The target was a DUF551 domain-containing protein, and the binder was a nanobody, a single antibody domain that reads its target mainly through three loops, the CDRs. Residues are numbered straight along each chain as shown, not by an antibody scheme. Every structure here is a model, and every stated effect on binding is a computed score of the interface, not a laboratory result.

Target: MTTDWKSVNDEMPEVGQRVEFFFAPKPDFIIEDTGIFQGYYVDEDGKEWKDMHIFTGDSGGWLTGDVTHWKPLQQKGK

Starting nanobody: QVQLVESGGGSVQAGGSLRLSCAASGNTSIIKTMGWFRQGPGKEREGVASINRRIGRTYYTDSVKGRFTISQDNAKNTIYLQMNSLKPEDTAMYFCAGALFPSPEYIEPEIWDYWGRGTQVTVSS

Modelled complex:
């Protein structure tokens, strides 16, 4: 179950990629969702903040810098 | 450790305004999100407004949108809550809080790590 998780410190998805992701705001509290990697926060000067990675969750979250781990959503090839 | 100290509470008539302040001290660099919660008589503590300290993204609960504005002065490690068009239902103890996660929309009190003592806001009709 945990073997294919990727750390945001090692690798990021492509912008627009559907993913499963999680983070732990507290040690015993896991927030996990599916959604889309939207890219990175860009400030008014056009600077991209690579640690402010944006994931939008299917459950409604707009996670900016929270996610620690992700993996591609599996899709069945035909 | 982190200390959070609120100020600016008081009594005001409906339609009035108040501005709350919360100064953070101690090991404040670990706090990624700050915000305001409130607890009315006989009610559970609820999130009001929150702000990401680094990029300034904000969140507001629906009942205060358009009336309340959260802001920050990071040089002073302080956040503010400008409360306009106050209503009697805004009467509550207001708490400053700090979280170790950056996204402001996670307003469940259970996952916020640092709390101030609170400041009372009373809105009379």
């Amino acid at each position: 179950m945990t073997t294919d998780w990727k750390s945001v410190n090692d690798e990021m998805p492509e912008v627009g990629q559907r993913v499963e992701f999680f983070f732990a705001p507290k040690p015993d509290f896991i927030i996990e969702d599916t959604g889309i990697f939207q890219g990175y926060y860009v400030d008014e000067d056009g600077k991209e903040w690579k640690d402010m990675h944006i994931f939008t969750g299917d459950s409604g979250g707009w996670l900016t810098g929270d996610v620690t781990h992700w993996k591609p959503l599996q899709q069945k090839g035909k | 450790q982190v200390q959070l100290v609120e100020s600016g509470g008081g009594s005001v008539q409906a339609g009035g305004s108040l501005r709350l302040s919360c100064a953070a001290s101690g090991n404040t660099s670990i706090i990624k999100t700050m915000g305001w919660f409130r607890q009315g008589p006989g009610k559970e503590r609820e999130g009001v407004a929150s702000i990401n300290r680094r990029i300034g993204r904000t969140y507001y609960t629906d009942s205060v949108k358009g009336r309340f504005t959260i802001s920050q002065d990071n040089a002073k490690n302080t956040i503010y809550l400008q409360m306009n068009s106050l209503k009697p239902e805004d009467t509550a103890m207001y708490f400053c809080a700090g979280a170790l996660f950056p996204s402001p929309e996670y307003i469940e009190p259970e996952i916020w790590d640092y709390w101030g003592r609170g400041t009372q806001v009373t809105v009379s009709s």

The starting nanobody was modelled with CDR2 and CDR3 against a surface made of target strands (Phe23, Ile31 and Gly60 to Thr64) and the loops beside them. In CDR2, the binder's Arg54 lay against the target's Trp49 and formed a salt bridge with its Asp51. Ile55 touched the target's Tyr41 and Met52, and Arg57 covered Trp62 while hydrogen bonding to that residue's backbone.

CDR3 made the longer stretch of contact. The binder's Phe101 met the target's Pro25, and Pro102 met Gly65 and Asp66. Ser103 hydrogen bonded through its side chain to Asp66 and to the backbone of Thr64, and through its own backbone to Asp66. Glu105 hydrogen bonded to the backbone of Trp62. Tyr106 filled a greasy patch formed by the target's Phe23, Ile31 and Leu63. Farther along, Ile111 touched Pro25, Lys26 and Phe29, the backbone of Glu110 hydrogen bonded to Lys26, and Asp113 formed a salt bridge with Lys26.

Each mutant below was built on the running best, which at first was this starting design.

## Mutant 1: R54Y, R57W and Y106L

This mutant changed two arginines in CDR2 and a tyrosine in CDR3. Its predicted affinity was about level with the starting design, which stayed the running best. Tyr54 lost Arg54's contacts with the target's Trp49 and Asp51. Trp57 moved from the target's Trp62 to Thr64, while Leu106 kept Phe23 and Leu63 but not Ile31. The binder's Phe101 and Asp113 also lost their contacts with Pro25 and Lys26. So many losses would suggest a weaker mutant, and the contacts do not explain why the score held.

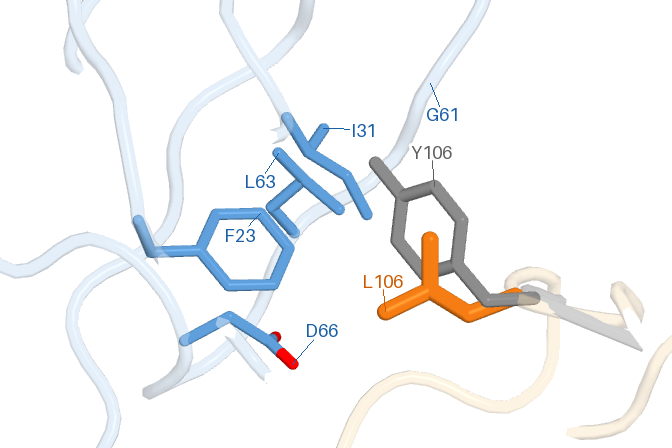
Y106L in close-up, with the old side chain in gray, the new one in orange and the target's Phe23, Ile31, Gly61, Leu63 and Asp66 in blue. Here and below, any dashes link polar atoms that lie close in one sampled model; only those that persist from model to model count as bonds in the text.

## Mutant 2: N52Y

The mutation replaced a small polar residue in CDR2 with a large aromatic one. It was predicted to weaken binding, so the running best was unchanged. Asn52 had made only slight contact with the target's Met52, and the model gave Tyr52 no dependable position. A likely reason is size: the bulkier ring may not have fitted where asparagine had sat at the edge of the interface.

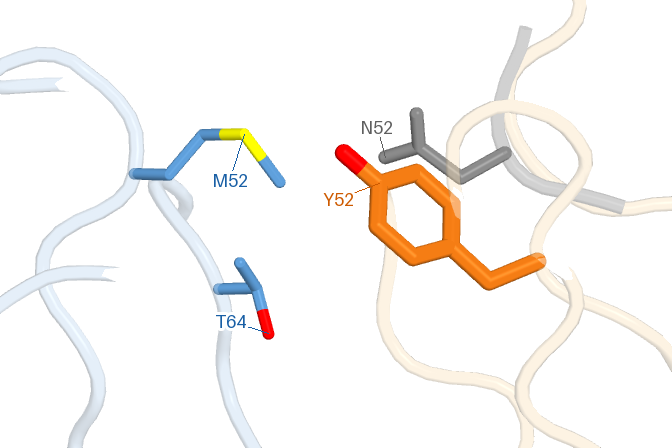
N52Y in close-up, with the target's Met52 and Thr64.

## Mutant 3: F101S, E105S and I111P

Three CDR3 residues changed together: an aromatic and an acid each became serine, and an isoleucine became proline. The mutant scored far below the running best and was not carried forward. Before the change, Phe101 lay on the target's Pro25, Glu105 held the backbone of Trp62, and Ile111 covered Pro25, Lys26 and Phe29. None of the replacements was placed reliably. The loss of two greasy side chains from a greasy part of the target probably contributed, but the trio cannot show which mutation mattered most.

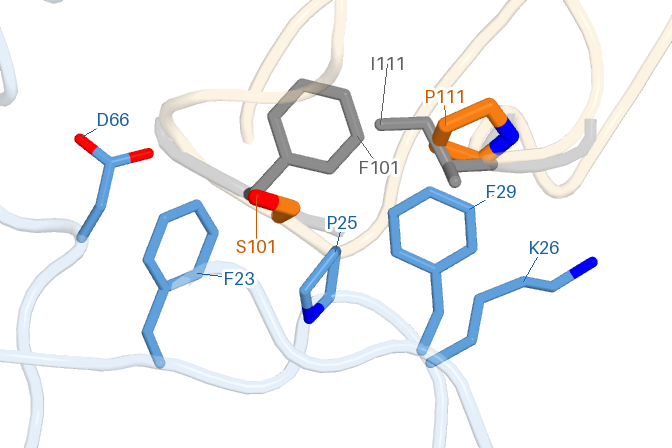
F101S and I111P laid onto the earlier design's pose, with the target's Phe23, Pro25, Lys26, Phe29 and Asp66.

## Mutant 4: N52D, S103R and Y106W

This mutant put an acid in CDR2, and an arginine and a tryptophan in CDR3. Predicted affinity was much lower, and the starting design remained the running best. Asn52 had touched the target's Met52 only lightly. Ser103 had hydrogen bonded to Thr64 and Asp66, and Tyr106 had sat among Phe23, Ile31 and Leu63. The new side chains had no trustworthy placement. Two of the three were larger than what they replaced, so crowding is a plausible cause, though the shares of blame cannot be separated here.

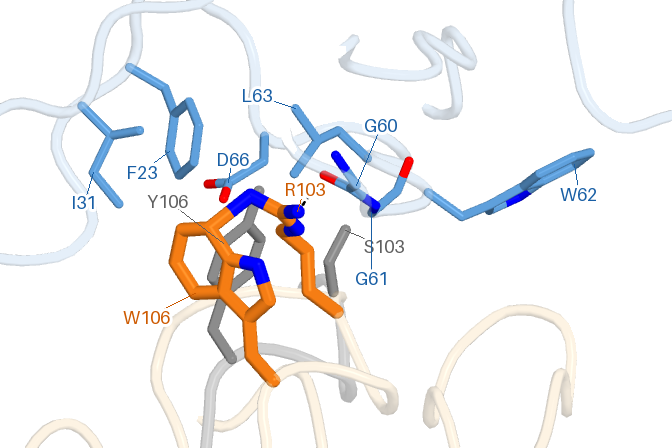
S103R and Y106W in close-up, with the target's Phe23, Ile31, Gly60, Gly61, Trp62, Leu63 and Asp66.

## Mutant 5: I55P

In CDR2, isoleucine gave way to proline, a smaller and more rigid residue. The mutant scored below the running best, which was kept. Ile55 had rested on the target's Tyr41 and Met52, and the model did not place Pro55 with confidence. Proline offers less greasy surface and restricts the backbone, and either property could account for the predicted loss.

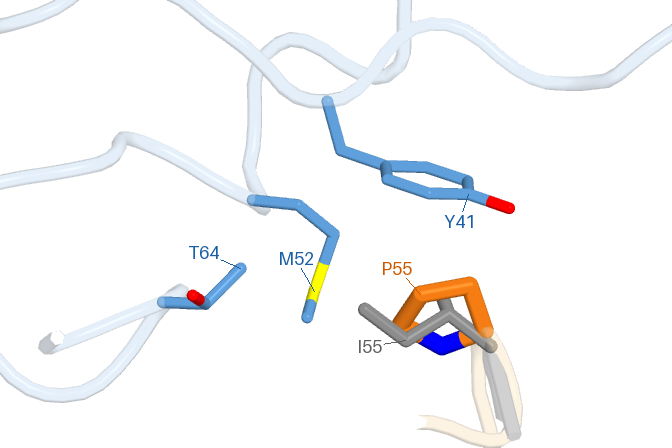
I55P laid onto the earlier design's pose, with the target's Tyr41, Met52 and Thr64.

## Mutant 6: R57L

Here the arginine near the end of CDR2 became leucine, trading a long charged side chain for a shorter greasy one. The score barely moved, and the running best stayed as it was. Arg57 had covered the target's Trp62 and hydrogen bonded to its backbone. Leu57 turned instead to Tyr41 and Thr64. Nearby, the binder's Ile55 gained Trp49 and Glu105 gained Gly61. These new contacts may have offset the lost hydrogen bond.

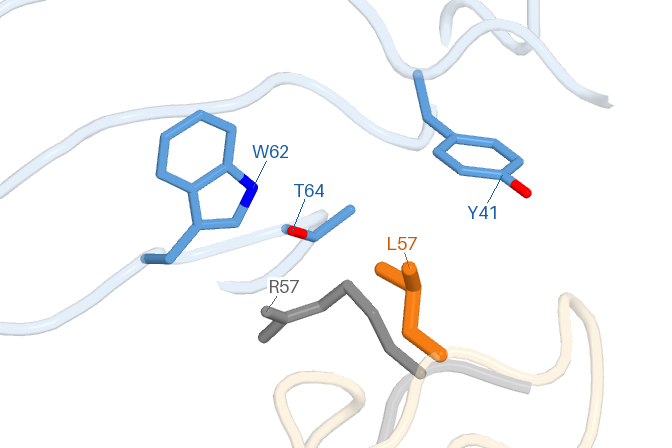
R57L in close-up, with the target's Tyr41, Trp62 and Thr64.

## Mutant 7: I55F, F101N and Y106F

The mutant combined a larger greasy residue in CDR2 with two CDR3 changes, phenylalanine to asparagine and tyrosine to phenylalanine. It was predicted to weaken binding and was set aside. Ile55 had touched the target's Tyr41 and Met52, Phe101 its Pro25, and Tyr106 its Phe23, Ile31 and Leu63. No new side chain had a reliable position. Polar Asn101 is a poorer chemical match for Pro25 than phenylalanine, which may have hurt, but the combination does not prove it.

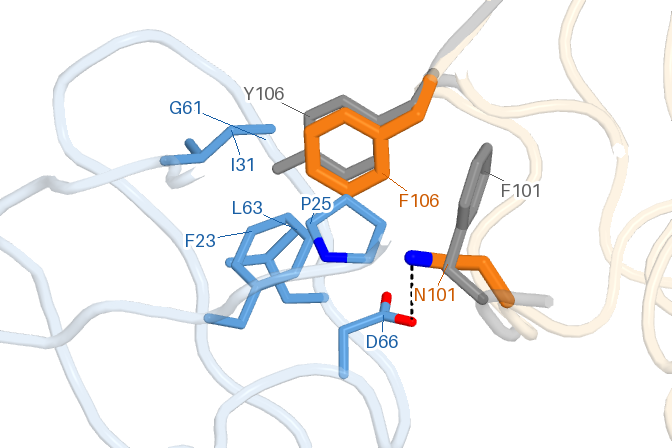
Y106F and F101N in close-up, with the target's Phe23, Pro25, Ile31, Gly61, Leu63 and Asp66.

## Mutant 8: R57S, P102I and Y106W

One CDR2 arginine was cut back to serine, while in CDR3 a proline became isoleucine and a tyrosine became tryptophan. Predicted affinity was lower, so the starting design was still the running best. Arg57 had engaged the target's Trp62, Pro102 had met Gly65 and Asp66, and Tyr106 had filled the patch at Phe23, Ile31 and Leu63. The modelled positions of all three replacements were uncertain. Isoleucine brings nothing polar to the acidic Asp66, one possible weakness among several.

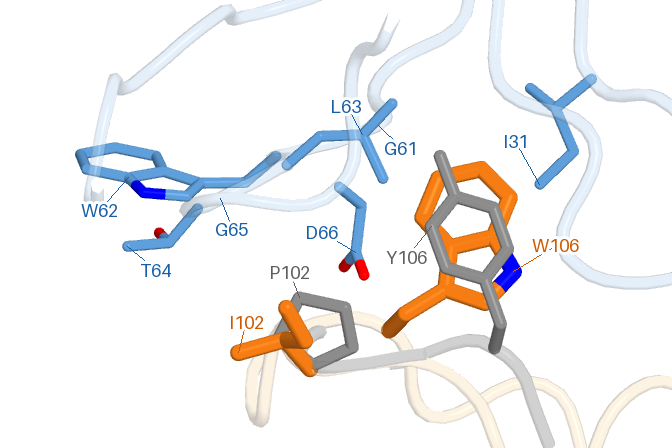
P102I and Y106W in close-up, with the target's Ile31, Gly61, Trp62, Leu63, Thr64, Gly65 and Asp66.

## Mutant 9: Y106F

This single CDR3 mutation removed the tyrosine's hydroxyl and kept its ring. The result was close to a tie, and the running best did not change. Phe106 touched the same target residues as Tyr106 had: Phe23, Ile31 and Leu63. The binder's Arg57 also gained a hydrogen bond to Thr64. The ring apparently supplied most of what this greasy patch used, with the hydroxyl adding little.

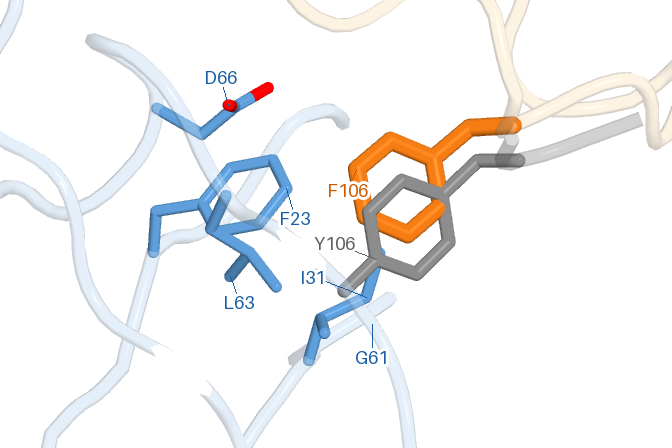
Y106F in close-up, with the target's Phe23, Ile31, Gly61, Leu63 and Asp66.

## Mutant 10: P102K

Near the start of CDR3, compact proline was replaced by long, positively charged lysine. The mutant scored above the starting design and became the new running best. Pro102 had only touched the target's Gly65 and Asp66. Lys102 kept both, added Met52, and gained two hydrogen bonds: its side chain to the backbone of Gly65, and its own backbone to Asp66. The binder's Ser103 also reached Leu63. Some contacts were lost, including Arg57's hydrogen bond to Trp62, Phe101's hold on Pro25 and Tyr106's on Phe23. Lysine's charge probably suited a site close to the acidic Asp66.

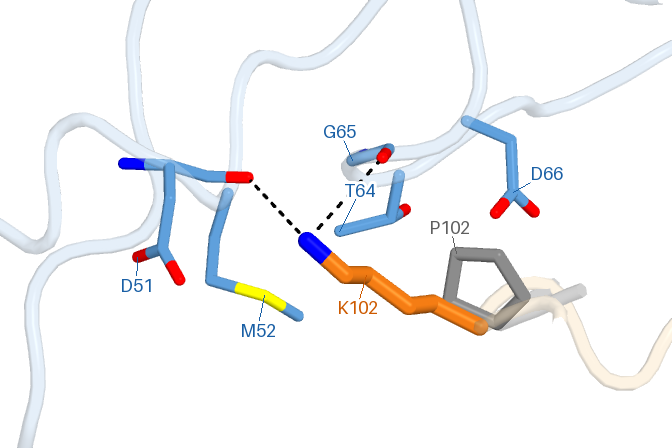
P102K in close-up, with the target's Asp51, Met52, Thr64, Gly65 and Asp66.

## Mutant 11: F101I, S103N and E105R

Built on the Lys102 design, this mutant changed three more CDR3 residues: an aromatic to isoleucine, a serine to asparagine and an acid to arginine. It was predicted to bind much more weakly, and the Lys102 design was kept. In that design Phe101 lay on the target's Phe23, Ser103 touched Leu63 and hydrogen bonded to Thr64 and Asp66, and Glu105 rested on Trp62. None of the new side chains was confidently placed. Reversing the charge at position 105 may have been costly, but the other two mutations could have been as well.

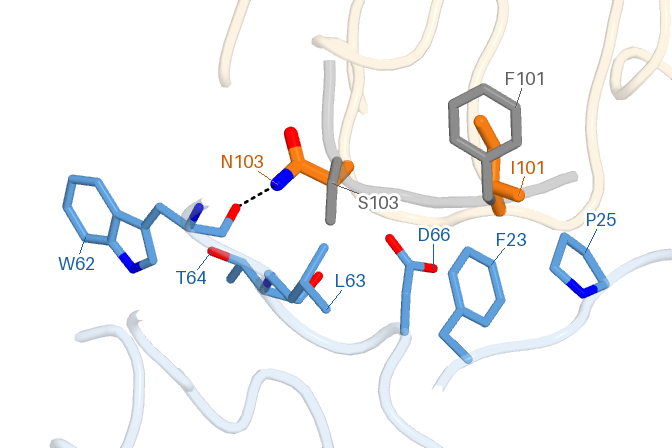
S103N and F101I in close-up, with the target's Phe23, Pro25, Trp62, Leu63, Thr64 and Asp66.

## Mutant 12: S103R

Only the CDR3 serine changed, to a much longer, charged arginine. The mutant fell far below the running best in predicted affinity, so Ser103 stayed. That serine had lain on the target's Leu63 and hydrogen bonded to Asp66 and the backbone of Thr64. Arg103 had no settled position in the model. Although a positive charge might seem welcome near Asp66, the likelier reading is that so large a side chain did not fit.

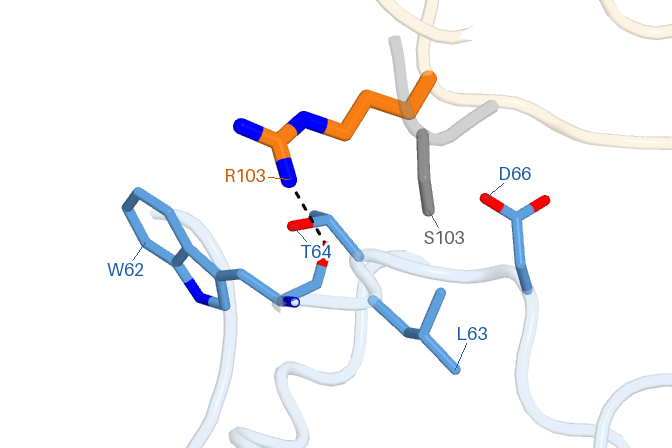
S103R in close-up, with the target's Trp62, Leu63, Thr64 and Asp66.

## Mutant 13: R57S

The CDR2 arginine was shortened to serine, this time alone. Predicted binding was practically unchanged, and the running best still carried Arg57. Arg57 had lain on the target's Trp62, whereas Ser57 made no lasting contact. In exchange, the binder's Ile55 reached Trp49 and Glu105 hydrogen bonded to the backbone of Trp62. Those neighbours may have made up for the lost contact.

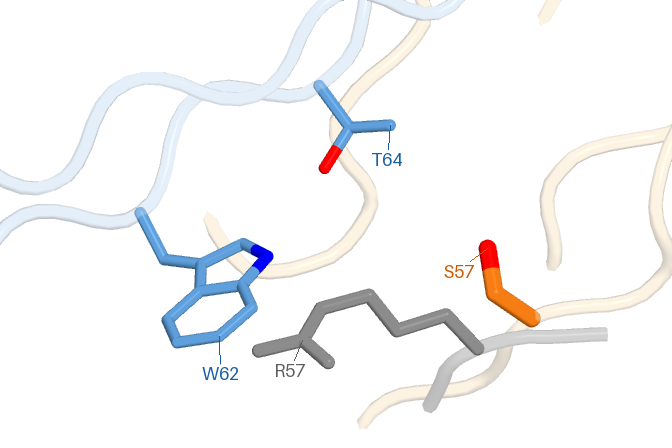
R57S in close-up, with the target's Trp62 and Thr64.

## Mutant 14: S103F

The mutation exchanged the small CDR3 serine for a large, greasy phenylalanine. Its score was far lower than that of the running best, which was retained. Ser103's contact with the target's Leu63 and its hydrogen bonds to Thr64 and Asp66 were the interactions at stake, and Phe103 was not placed with any certainty. Phenylalanine is too bulky to stand in easily for serine and cannot hydrogen bond through its side chain, which fits the large predicted loss.

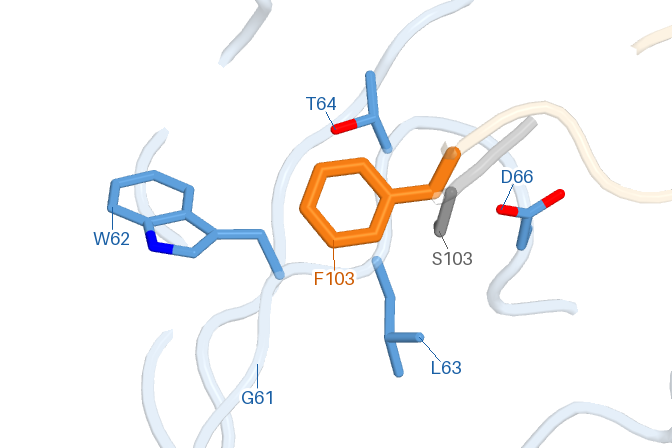
S103F in close-up, with the target's Gly61, Trp62, Leu63, Thr64 and Asp66.

## Mutant 15: F101Y

In CDR3, phenylalanine became tyrosine, adding one hydroxyl to the ring. The mutant was predicted to weaken binding, and Phe101 was kept in the running best. Tyr101 still lay on the target's Phe23 and also touched Asp66, while the backbone of the binder's Glu110 gained a hydrogen bond to Lys26. However, Lys102 lost its hydrogen bond to the backbone of Gly65. That loss may explain the lower score, since the tyrosine's own contacts did not shrink.

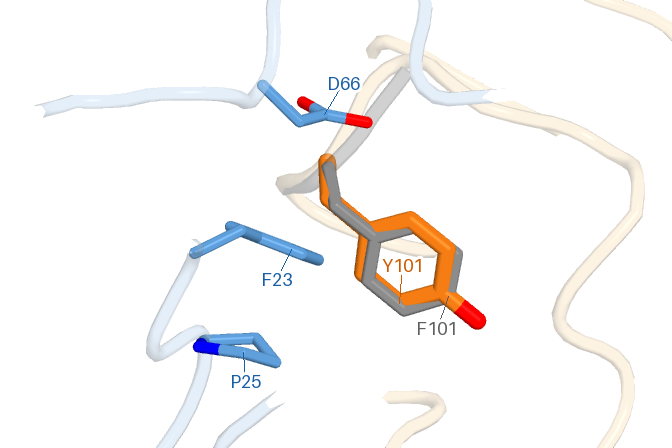
F101Y in close-up, with the target's Phe23, Pro25 and Asp66.

## Mutant 16: E105D

This CDR3 mutation kept the negative charge but shortened the side chain. Predicted affinity was higher, and the mutant became the running best, now with Lys102 and Asp105. Asp105 rested on the target's Trp62, just as Glu105 had. Elsewhere the binder's Lys102 lost Met52 and Ser103 lost Leu63. The contacts therefore do not explain the gain.

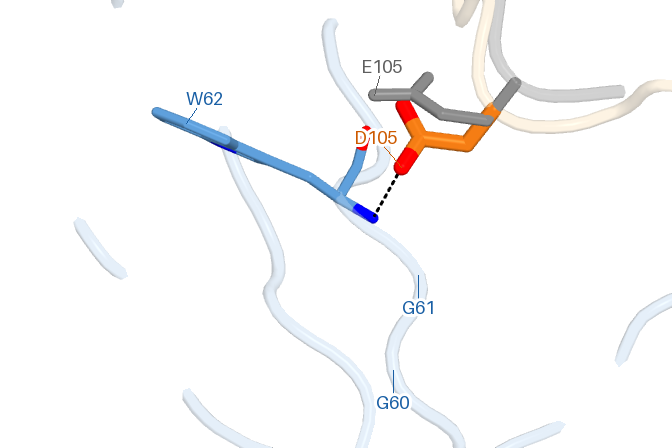
E105D in close-up, with the target's Gly60, Gly61 and Trp62.

## Mutant 17: I55F, R57F and E108D

Two phenylalanines entered CDR2, and a CDR3 glutamate was shortened to aspartate. Together they were predicted to strengthen binding, and all three joined the running best. Phe55 kept Ile55's contacts with the target's Tyr41 and Met52 and added Trp49. Phe57 left Trp62 for Tyr41, Met52 and Thr64. Glu108 had barely met Phe29, and Asp108 made no stable contact. The binder's Phe101 also regained Pro25, and Ser103 regained Leu63. Added aromatic surface beside Tyr41, Trp49 and Met52 is a plausible source of the gain, though no mutation was tested alone.

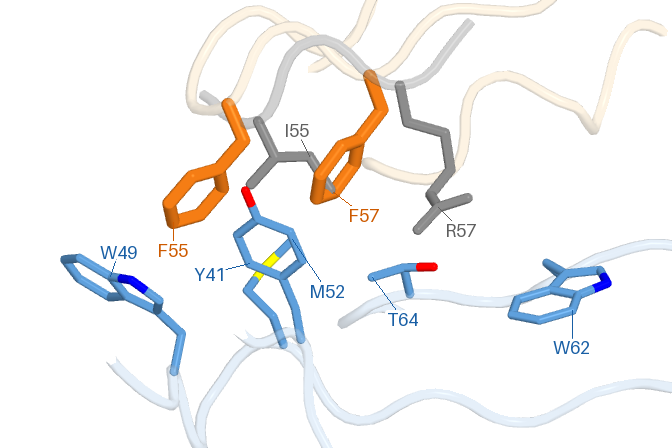
I55F and R57F in close-up, with the target's Tyr41, Trp49, Met52, Trp62 and Thr64.

## Mutant 18: K102Y

The lysine at position 102 in CDR3 was replaced by tyrosine, swapping a flexible charge for an aromatic ring. The mutant scored lower than the running best, and Lys102 remained. Tyr102 still touched the target's Met52, Gly65 and Asp66, and its backbone kept the hydrogen bond to Asp66. What disappeared was the side chain's hydrogen bond to the backbone of Gly65. Losing that bond, along with the positive charge near Asp66, probably accounts for the drop.

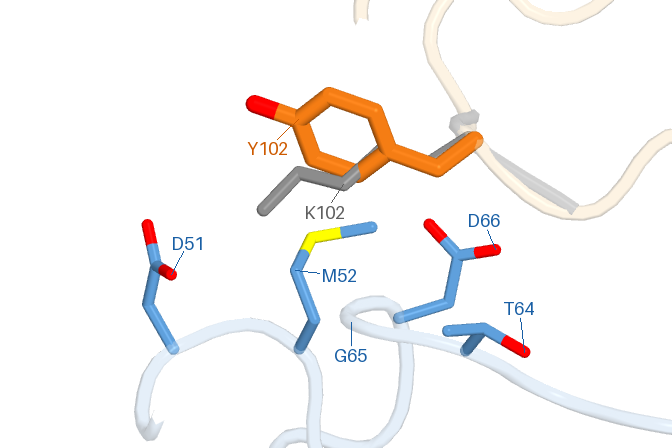
K102Y in close-up, with the target's Asp51, Met52, Thr64, Gly65 and Asp66.

## Mutant 19: F57Y, S103A and D105N

This mutant added a hydroxyl in CDR2 and, in CDR3, removed one from serine and turned an acid into its neutral amide. It was predicted to bind far more weakly, and the running best stood. Tyr57 kept the target's Tyr41 and Thr64 but lost Met52. Ala103 kept Leu63 and the backbone hydrogen bond to Asp66, but not the side chain's bonds to Asp66 and Thr64. Asn105 still held Trp62 and lost Gly61. The missing serine hydrogen bonds are a reasonable suspect, but the three effects cannot be separated.

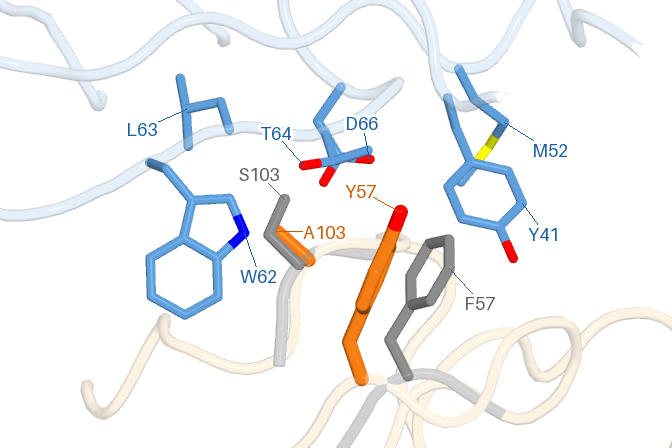
S103A and F57Y in close-up, with the target's Tyr41, Met52, Trp62, Leu63, Thr64 and Asp66.

## The final design

The overall best was the design from mutant 17, carrying I55F, R57F, P102K, E105D and E108D. Its predicted affinity was far higher than the starting nanobody's, and its modelled interface was moderately confident.

Final nanobody: QVQLVESGGGSVQAGGSLRLSCAASGNTSIIKTMGWFRQGPGKEREGVASINRRFGFTYYTDSVKGRFTISQDNAKNTIYLQMNSLKPEDTAMYFCAGALFKSPDYIDPEIWDYWGRGTQVTVSS

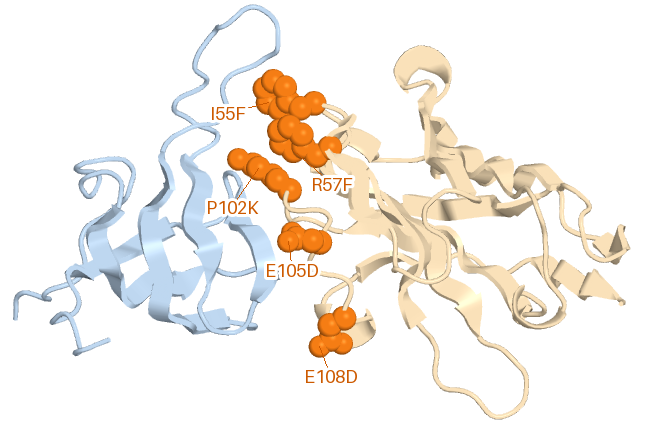
The whole final complex, with the target in pale blue, the nanobody in pale orange and the side chains that differ from the start as orange spheres.

## What this target wants from a binder

The predictions favored a small, hydrogen-bonding serine at position 103, facing the target's Leu63, Thr64 and Asp66. Arginine and phenylalanine each did great predicted harm there on their own. Asparagine and alanine appeared only in combinations that also scored far lower, so the case against them is less certain.

At position 102, the predictions favored a long, positively charged side chain by the target's Gly65 and Asp66. Lysine improved on proline, and tyrosine fell short of lysine. Position 105, against Trp62, favored a short acid: aspartate outscored glutamate, while serine, arginine and asparagine came only in mutants that lost heavily.

Position 101 favored plain phenylalanine near the target's Phe23 and Pro25. Even tyrosine scored lower, and the smaller or more polar replacements all sat in losing combinations. Position 106 needed greasy bulk for Phe23, Ile31 and Leu63. Phenylalanine matched tyrosine there, leucine was tolerated in a combination, and tryptophan appeared only in weaker mutants.

In CDR2, position 55 favored a greasy side chain facing Tyr41 and Met52, and proline was best avoided. Phenylalanine there was part of one weaker and one stronger mutant, so its value depended on its companions or remains unproven. Position 57 was forgiving, since leucine and serine each matched arginine, and phenylalanine joined a winning set. Position 52 had little room for tyrosine.

Arg54, Ile111 and Asp113 made contacts worth keeping in the final model, but no single mutation tested their importance. Overall, the predictions favored aromatic surface on the CDR2 side, a lysine beside Asp66, and a compact serine and aspartate in the middle of CDR3, with bulk at position 103 the clearest thing to avoid.